The target was the molybdopterin molybdenumtransferase MoeA from a Planctomycetales bacterium, possibly just one domain of that protein.

Target sequence: MTHDQAKRLFRKAVECLVDEGGPVKERLLIAYASQLSRIAPSELPPKMVSGFDGFQVKLGQDEVVGDRGNAAAEIAKMSDAEASDIARAVFAMFCDLHDIE

Starting design, a 79-residue minibinder: SYVVRRLEIVREGGVLRLTVYMVDEENPDEANEVEASEEIPEAELEDDDDEESDGPYRALRRAIRRRISRARRLLRRRQ

Here is the predicted structure of the unmutated complex.
């Protein structure tokens, strides 16, 4: 049980969140649309699936445009503080997947 | 401040069409919304399973960023 693709996609999502200047909501959208949306729940350890599914349902519920869904409307409604909380949750999942404490 | 209101990613005929729609939160009417789009050859996204490669994932990331930056510039010009 390797989880290599999920590990890589989470790492790249974290890179999106930390590498760039710009508003946190834009960084979160880029990280989700380009990286996190590609992770299938079956690629995750069973203990992480429920938390990841909750995250994806929240961002993918409103409108699907094209193949990746469109989380932009949900992120646009957030405050910067709410988006920062989600970014921290992404980082926490990254750490759990990579076994970093 | 400006926000991305919608991000479209549509696959069509070997290309991926990416469109960013952005609006000024203080003037959020649809008539004030701008759009910026770009087509990316889908082949650029197909060889991303190599652990040493930043290729296709970075290409999509960069394209989204470019379109956000372009849309922000268009909104500033309406000032």
């Amino acid at each position: 049980m390797t989880h290599d693709q999920a590990k890589r996609l989470f790492r790249k999502a974290v890179e999106c969140l930390v590498d760039e200047g710009g508003p946190v909501k834009e960084r979160l959208l880029i990280a989700y649309a380009s990286q996190l949306s590609r992770i299938a729940p079956s690629e995750l350890p069973p203990k992480m699936v429920s938390g990841f599914d909750g995250f994806q349902v929240k961002l993918g519920q409103d409108e699907v445009v094209g193949d990746r869904g469109n989380a932009a409307a949900e992120i646009a409604k957030m405050s910067d503080a709410e988006a920062s909380d989600i970014a921290r949750a992404v980082f926490a999942m990254f750490c759990d997947l990579h076994d970093i404490e | 401040s400006y926000v991305v209101r919608r991000l479209e990613i549509v696959r069509e005929g070997g290309v991926l069409r990416l469109t960013v729609y952005m609006v000024d939160e203080e003037n959020p009417d649809e008539a004030n919304e701008v759009e910026a789009s770009e087509e990316i050859p889908e082949a650029e996204l197909e060889d991303d399973d190599d652990e040493e490669s930043d290729g296709p994932y970075r290409a999509l990331r960069r394209a989204i960023r470019r379109r956000i930056s372009r849309a922000r510039r268009l909104l500033r010009r309406r000032q």

The site was a largely helical surface, where the target's L29, I30 and A33 formed a nonpolar patch amid charged residues. The binder met it with its first strand, its second helix and the loop preceding that helix. All structures and effects described here are a model's predictions, plausible but untested by experiment.

## Step 1: R5I

In the presence of R5I, predicted binding appeared greatly diminished. The binder's R5, on the first strand, had only grazed the target's A72 and A73, yet isoleucine left no reliable pose. Such faint contacts did not explain the loss, and the swap was dropped.

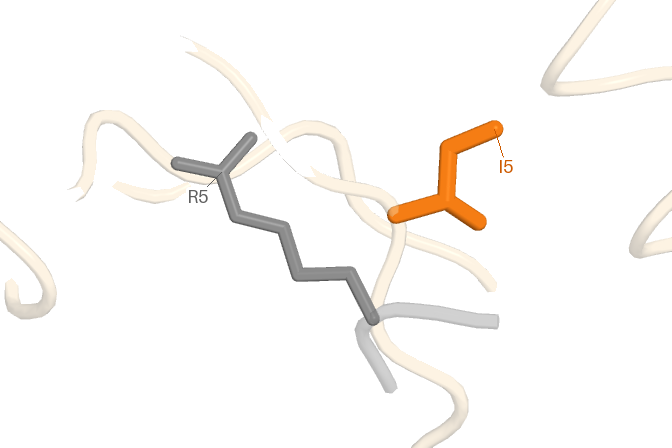
R5I, with the old side chain gray and the new one orange; target residues, blue in these close-ups, are too distant to appear here. In every panel, a dashed line is a polar contact in that particular model; the text goes by what most predictions agree on, which may be fewer bonds.

## Step 2: Y57I and R58W

Y57I with R58W was likely very detrimental to modelled binding, relative to the starting design. In the binder's loop, Y57 had hydrogen-bonded to and rested against the target's R38, while R58 had no stable partner. Isoleucine cannot form that bond, but either swap could have caused the uncertain docking that followed. Neither was kept.

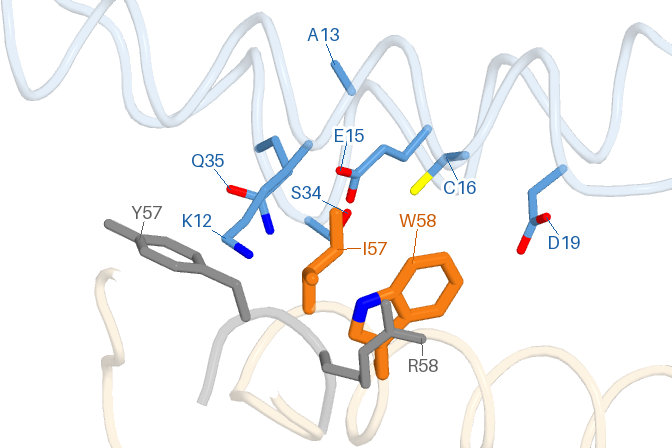
Y57I and R58W with the target's K12, E15, C16, D19, S34 and Q35.

## Step 3: V4E

Think of V4E as a large downgrade to predicted binding. The binder's V4 had lain against the target's L29, and with glutamate the model found no convincing complex. Burying a charge against leucine was probably too costly. Valine stayed.

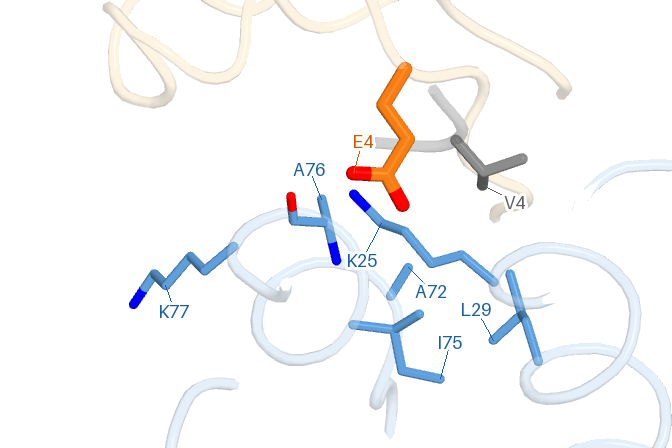
V4E, overlaid on the earlier pose, with the target's K25, L29, A72 and A76.

## Step 4: R5F

In this binder, R5F sharply reduced computed binding and was discarded. Like isoleucine, phenylalanine gave no dependable pose. Both replaced a flexible, charged side chain with a hydrophobic one, hinting that arginine mattered beyond its light touch on the target's A72 and A73.

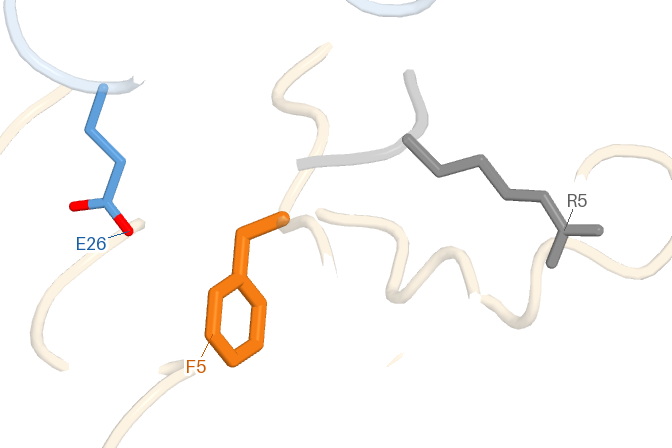
R5F, overlaid on the earlier pose, with the target's E26.

## Step 5: I9Q

With I9Q, predicted binding appeared enhanced. The binder's I9, on the first strand, had leaned on the target's R68 and formed a backbone hydrogen bond with D67. Glutamine instead hydrogen-bonded to the backbone of the target's A33, suggesting that its amide supplied a useful polar anchor. This became the best design so far.

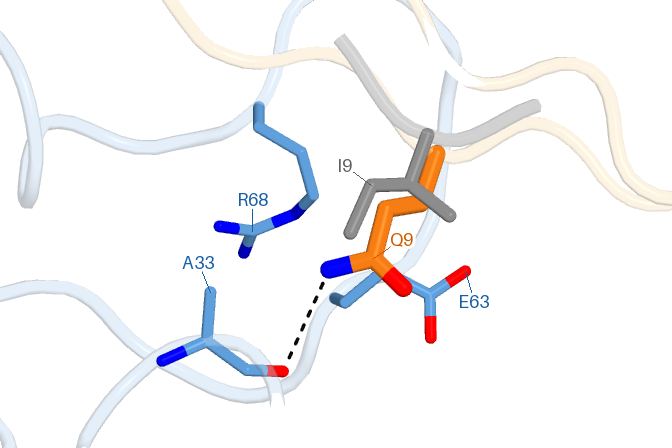
I9Q with the target's A33, E63 and R68.

## Step 6: Q9L

Q9L was likely far worse for modelled binding than the best design so far. Leucine, whose side chain could not replace the hydrogen bond to the target's A33, left the docking unresolved. Since isoleucine had allowed a pose, shape may have mattered as well as polarity. Glutamine was retained.

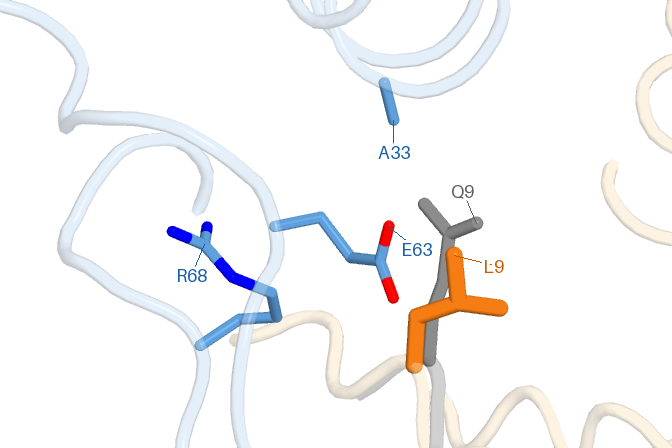
Q9L, overlaid on the earlier pose, with the target's A33, E63 and R68.

## Step 7: V3T and L60N

V3T with L60N amounted to a neutral change in predicted binding. On the strand, threonine sat against the target's A76 as the similarly shaped valine had. On the second helix, asparagine only brushed the target's S34, where leucine had packed. The pose shifted and the binder's R58 met the target's R38, perhaps compensating. The pair was not adopted.

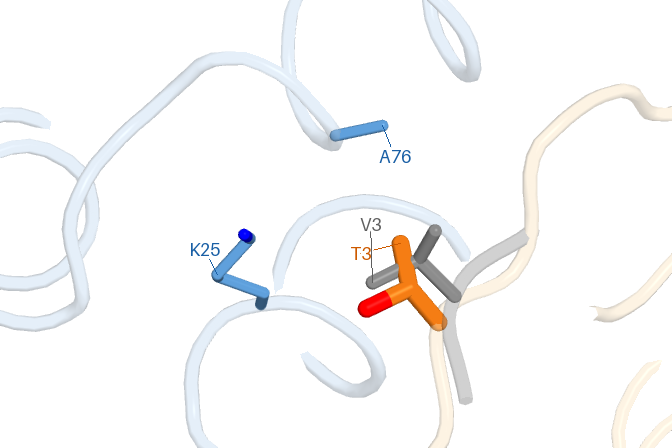
V3T with the target's K25 and A76.

## Step 8: V10K and R61A

In this binder, V10K with R61A boosted computed binding, and both were carried forward. Strand position 10 had no lasting target contact before or after. The binder's helical R61 had pressed on the target's C16 and I30, whereas alanine skimmed these, S34 and Q35. The pose moved, bringing the binder's Y57 onto the target's D19. Removing bulk may have let the helix settle, though neither swap was tried alone.

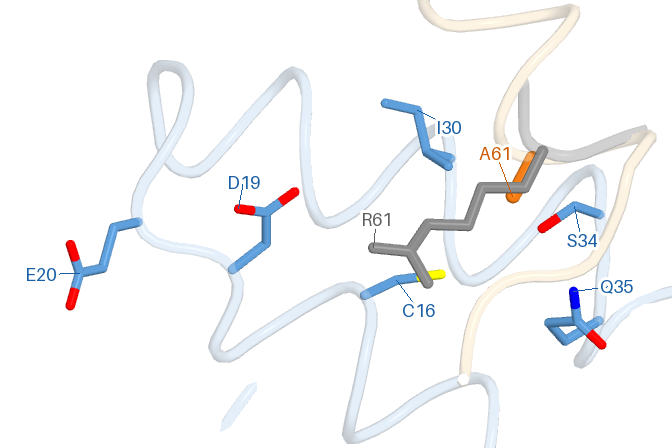
R61A with the target's C16, D19, E20, I30, S34 and Q35.

## Step 9: R6M

In the presence of R6M, predicted binding appeared unaffected. On the strand, arginine had by now only a glancing contact with the target's A72, and methionine lay against R68. Meanwhile the binder's Y57 traded the target's D19 for L9. These exchanges apparently balanced, and arginine remained.

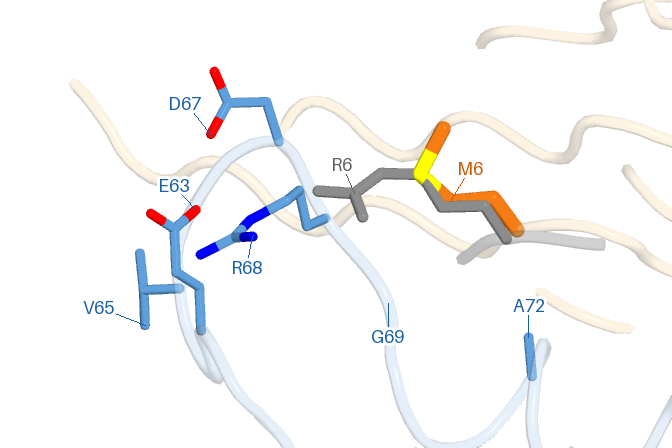
R6M with the target's E63, V65, D67, R68 and A72.

## Step 10: Q9W and E51A

Q9W with E51A was likely very harmful to modelled binding, and both were set aside. The binder lost the glutamine that bonded to the target's A33 and the loop glutamate that formed a salt bridge with the target's R11. No credible pose emerged. The result echoed Q9L, but either swap could have contributed.

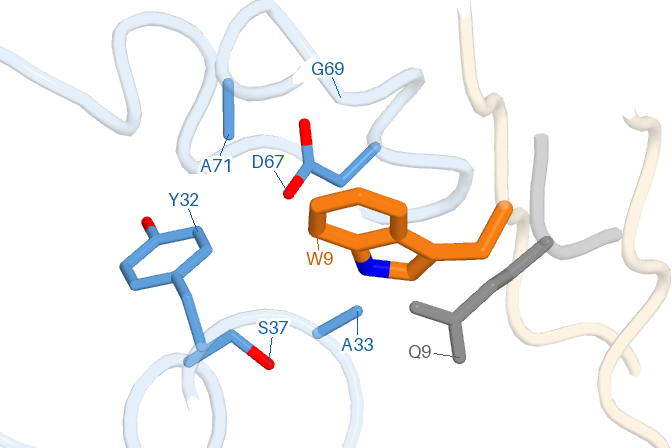
Q9W with the target's Y32, A33, S37 and D67.

## Step 11: E8T and R58F

Think of E8T with R58F as an upgrade to predicted binding. Strand position 8 made no consistent target contact either way. In the loop, the binder's R58 had sat near the target's R8, a like charge. Phenylalanine instead rested on the target's K12 and E15, and the binder's P56 gained contact with C16 on the target.

Relieving repulsion while covering the nonpolar stems of charged side chains was a plausible explanation, although R58F was not isolated. Both swaps entered the best design so far.

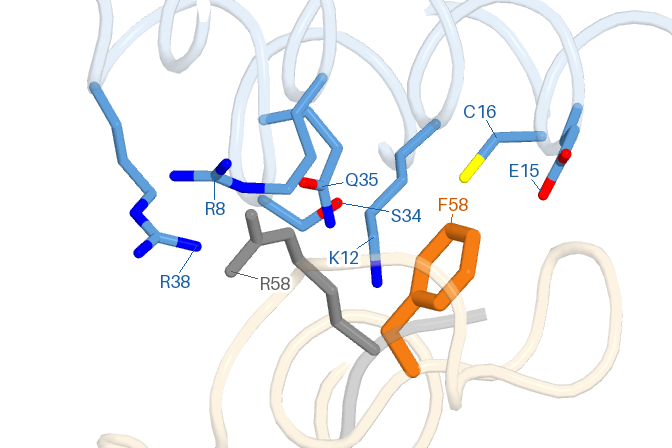
R58F with the target's R8, K12, E15, C16 and R38.

## Step 12: R5I and E42L

In this binder, R5I with E42L greatly reduced computed binding. The binder's R5 had by now formed a backbone hydrogen bond with the target's A73, while E42, in the first helix, had no regular partner. The variant could not be placed reliably and was dropped. R5I alone had done as much, so little was learned about E42L.

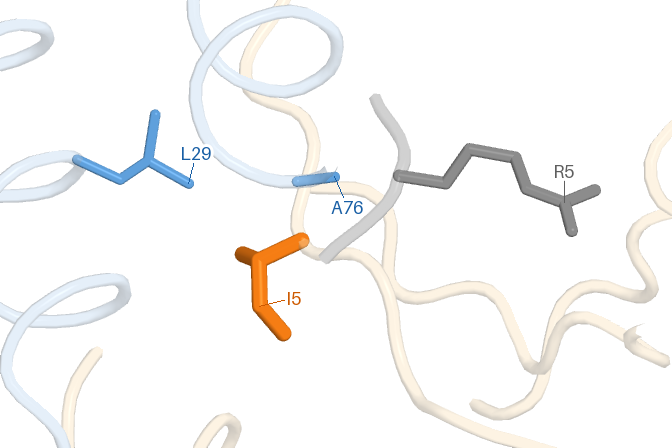
R5I, overlaid on the earlier pose, with the target's L29 and A76.

## Step 13: V3Q

With V3Q, predicted binding appeared unchanged. Glutamine preserved valine's contact with the target's A76 and hydrogen-bonded to K25, while the binder's D49 gained a hydrogen bond involving backbone with the target's R8. Such bonds may only have replaced ones made to water. Valine stayed.

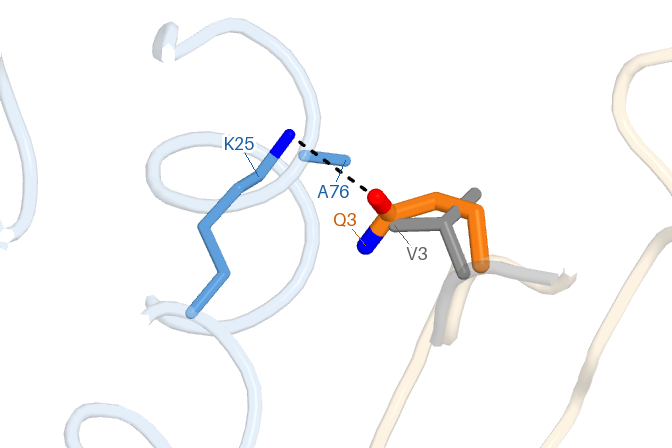
V3Q with the target's K25 and A76.

## Step 14: S53D

S53D was likely neutral for modelled binding and was not kept. The loop serine had scarcely reached the target's K12. Aspartate formed a salt bridge with the target's R11 but also approached its E15, so attraction and repulsion may have cancelled.

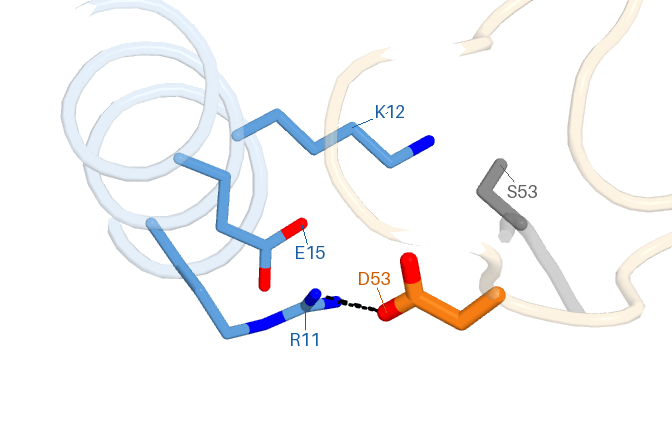
S53D with the target's R11, K12 and E15.

## Step 15: R5I and P56G

R5I with P56G amounted to a steep downgrade in predicted binding. The binder's R5 had bonded through its backbone to the target's A73, and P56 had nestled against the target's C16 and D19. Glycine could have loosened the loop, but R5I might alone account for the lack of a trustworthy pose. Both were rejected.

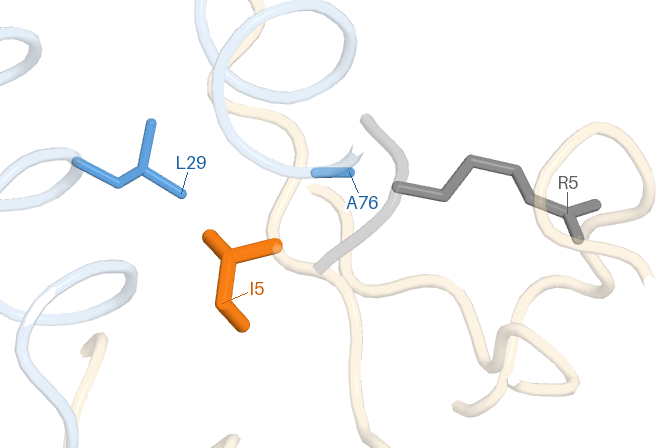
R5I, overlaid on the earlier pose, with the target's L29 and A76.

## Step 16: R5I and D48E

In this binder, R5I with D48E severely weakened computed binding, and neither was retained. No clear docking was found. The binder's loop residue D48 no longer had a steady target contact and glutamate preserved its charge, so suspicion fell on R5I.

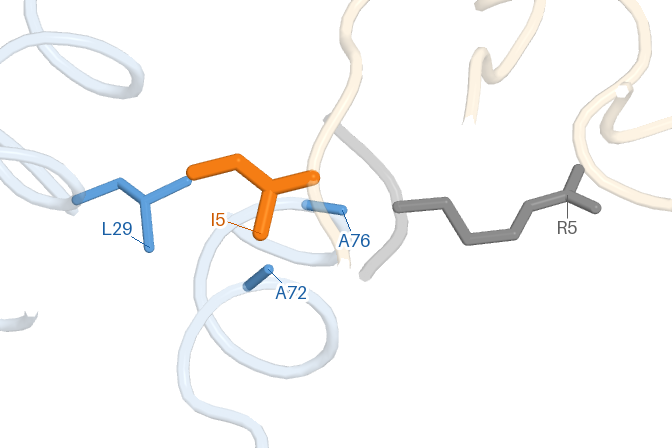
R5I, overlaid on the earlier pose, with the target's L29, A72 and A76.

## Step 17: K10F and R11K

In the presence of K10F and R11K, predicted binding appeared much the same. The binder's K10 had only brushed the target's D67 and phenylalanine found no stable partner, nor did either residue at binder position 11. This end of the strand seemed to contribute little, and the pair was left behind.

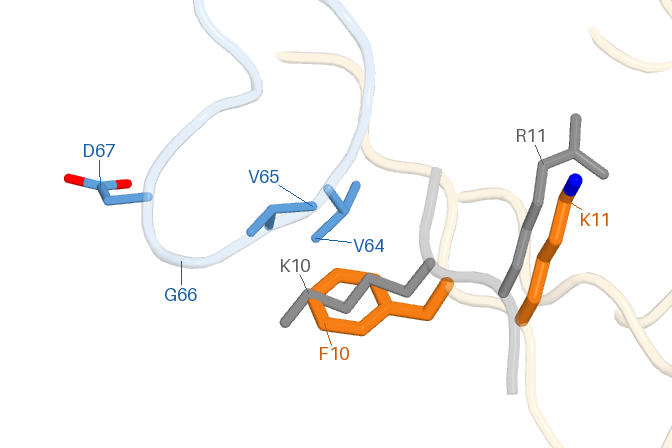
K10F and R11K with the target's V64, V65, G66 and D67.

## Step 18: R5I and D54E

R5I with D54E was likely strongly detrimental to modelled binding, and both were dropped. The binder's D54, in the loop, had no persistent target contact, and the pose again became uncertain. R5I was the probable cause, though isoleucine can in principle make the same backbone bond to the target's A73, so the contacts left the mechanism open.

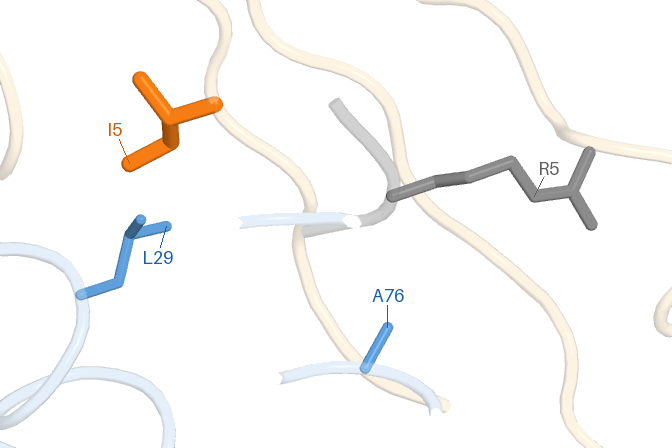
R5I, overlaid on the earlier pose, with the target's L29 and A76.

## The overall best design

The best design came from step 11 and carried E8T, I9Q, V10K, R58F and R61A. Its predicted binding was far better than the starting design's, and its interface was modelled with confidence.

Final sequence: SYVVRRLTQKREGGVLRLTVYMVDEENPDEANEVEASEEIPEAELEDDDDEESDGPYFALARAIRRRISRARRLLRRRQ

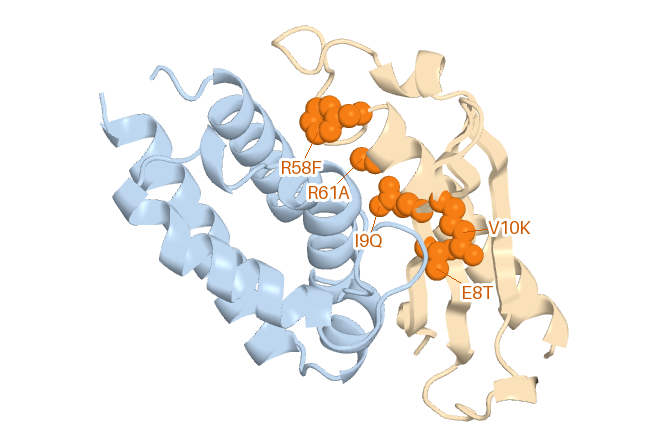
The final complex, with the target pale blue, the binder pale orange and side chains that differ from the start as orange spheres.

The predictions favored nonpolar side chains over the target's central patch: the binder's V4 and L7 on L29, L7 and I64 on A33, and I68 on I30. Polar anchors surrounded them, with the binder's Q9 bonded to the backbone of A33, R5 paired backbone to backbone with A73, and R65 and R72 forming salt bridges with D19 and E26. In the binder's loop, the rings of P56 and F58 covered the target's C16, D19, K12 and E15. Phenylalanine at binder position 58 and a small residue at 61 were favored too, though each arrived with a second swap.

Binder positions 3, 6, 10, 11, 53 and 60 tolerated the changes tried, and extra polar contacts at 3 and 53 brought no predicted gain. The predictions argued against glutamate at position 4, leucine and possibly tryptophan in place of Q9, and, most consistently, a hydrophobic replacement for R5.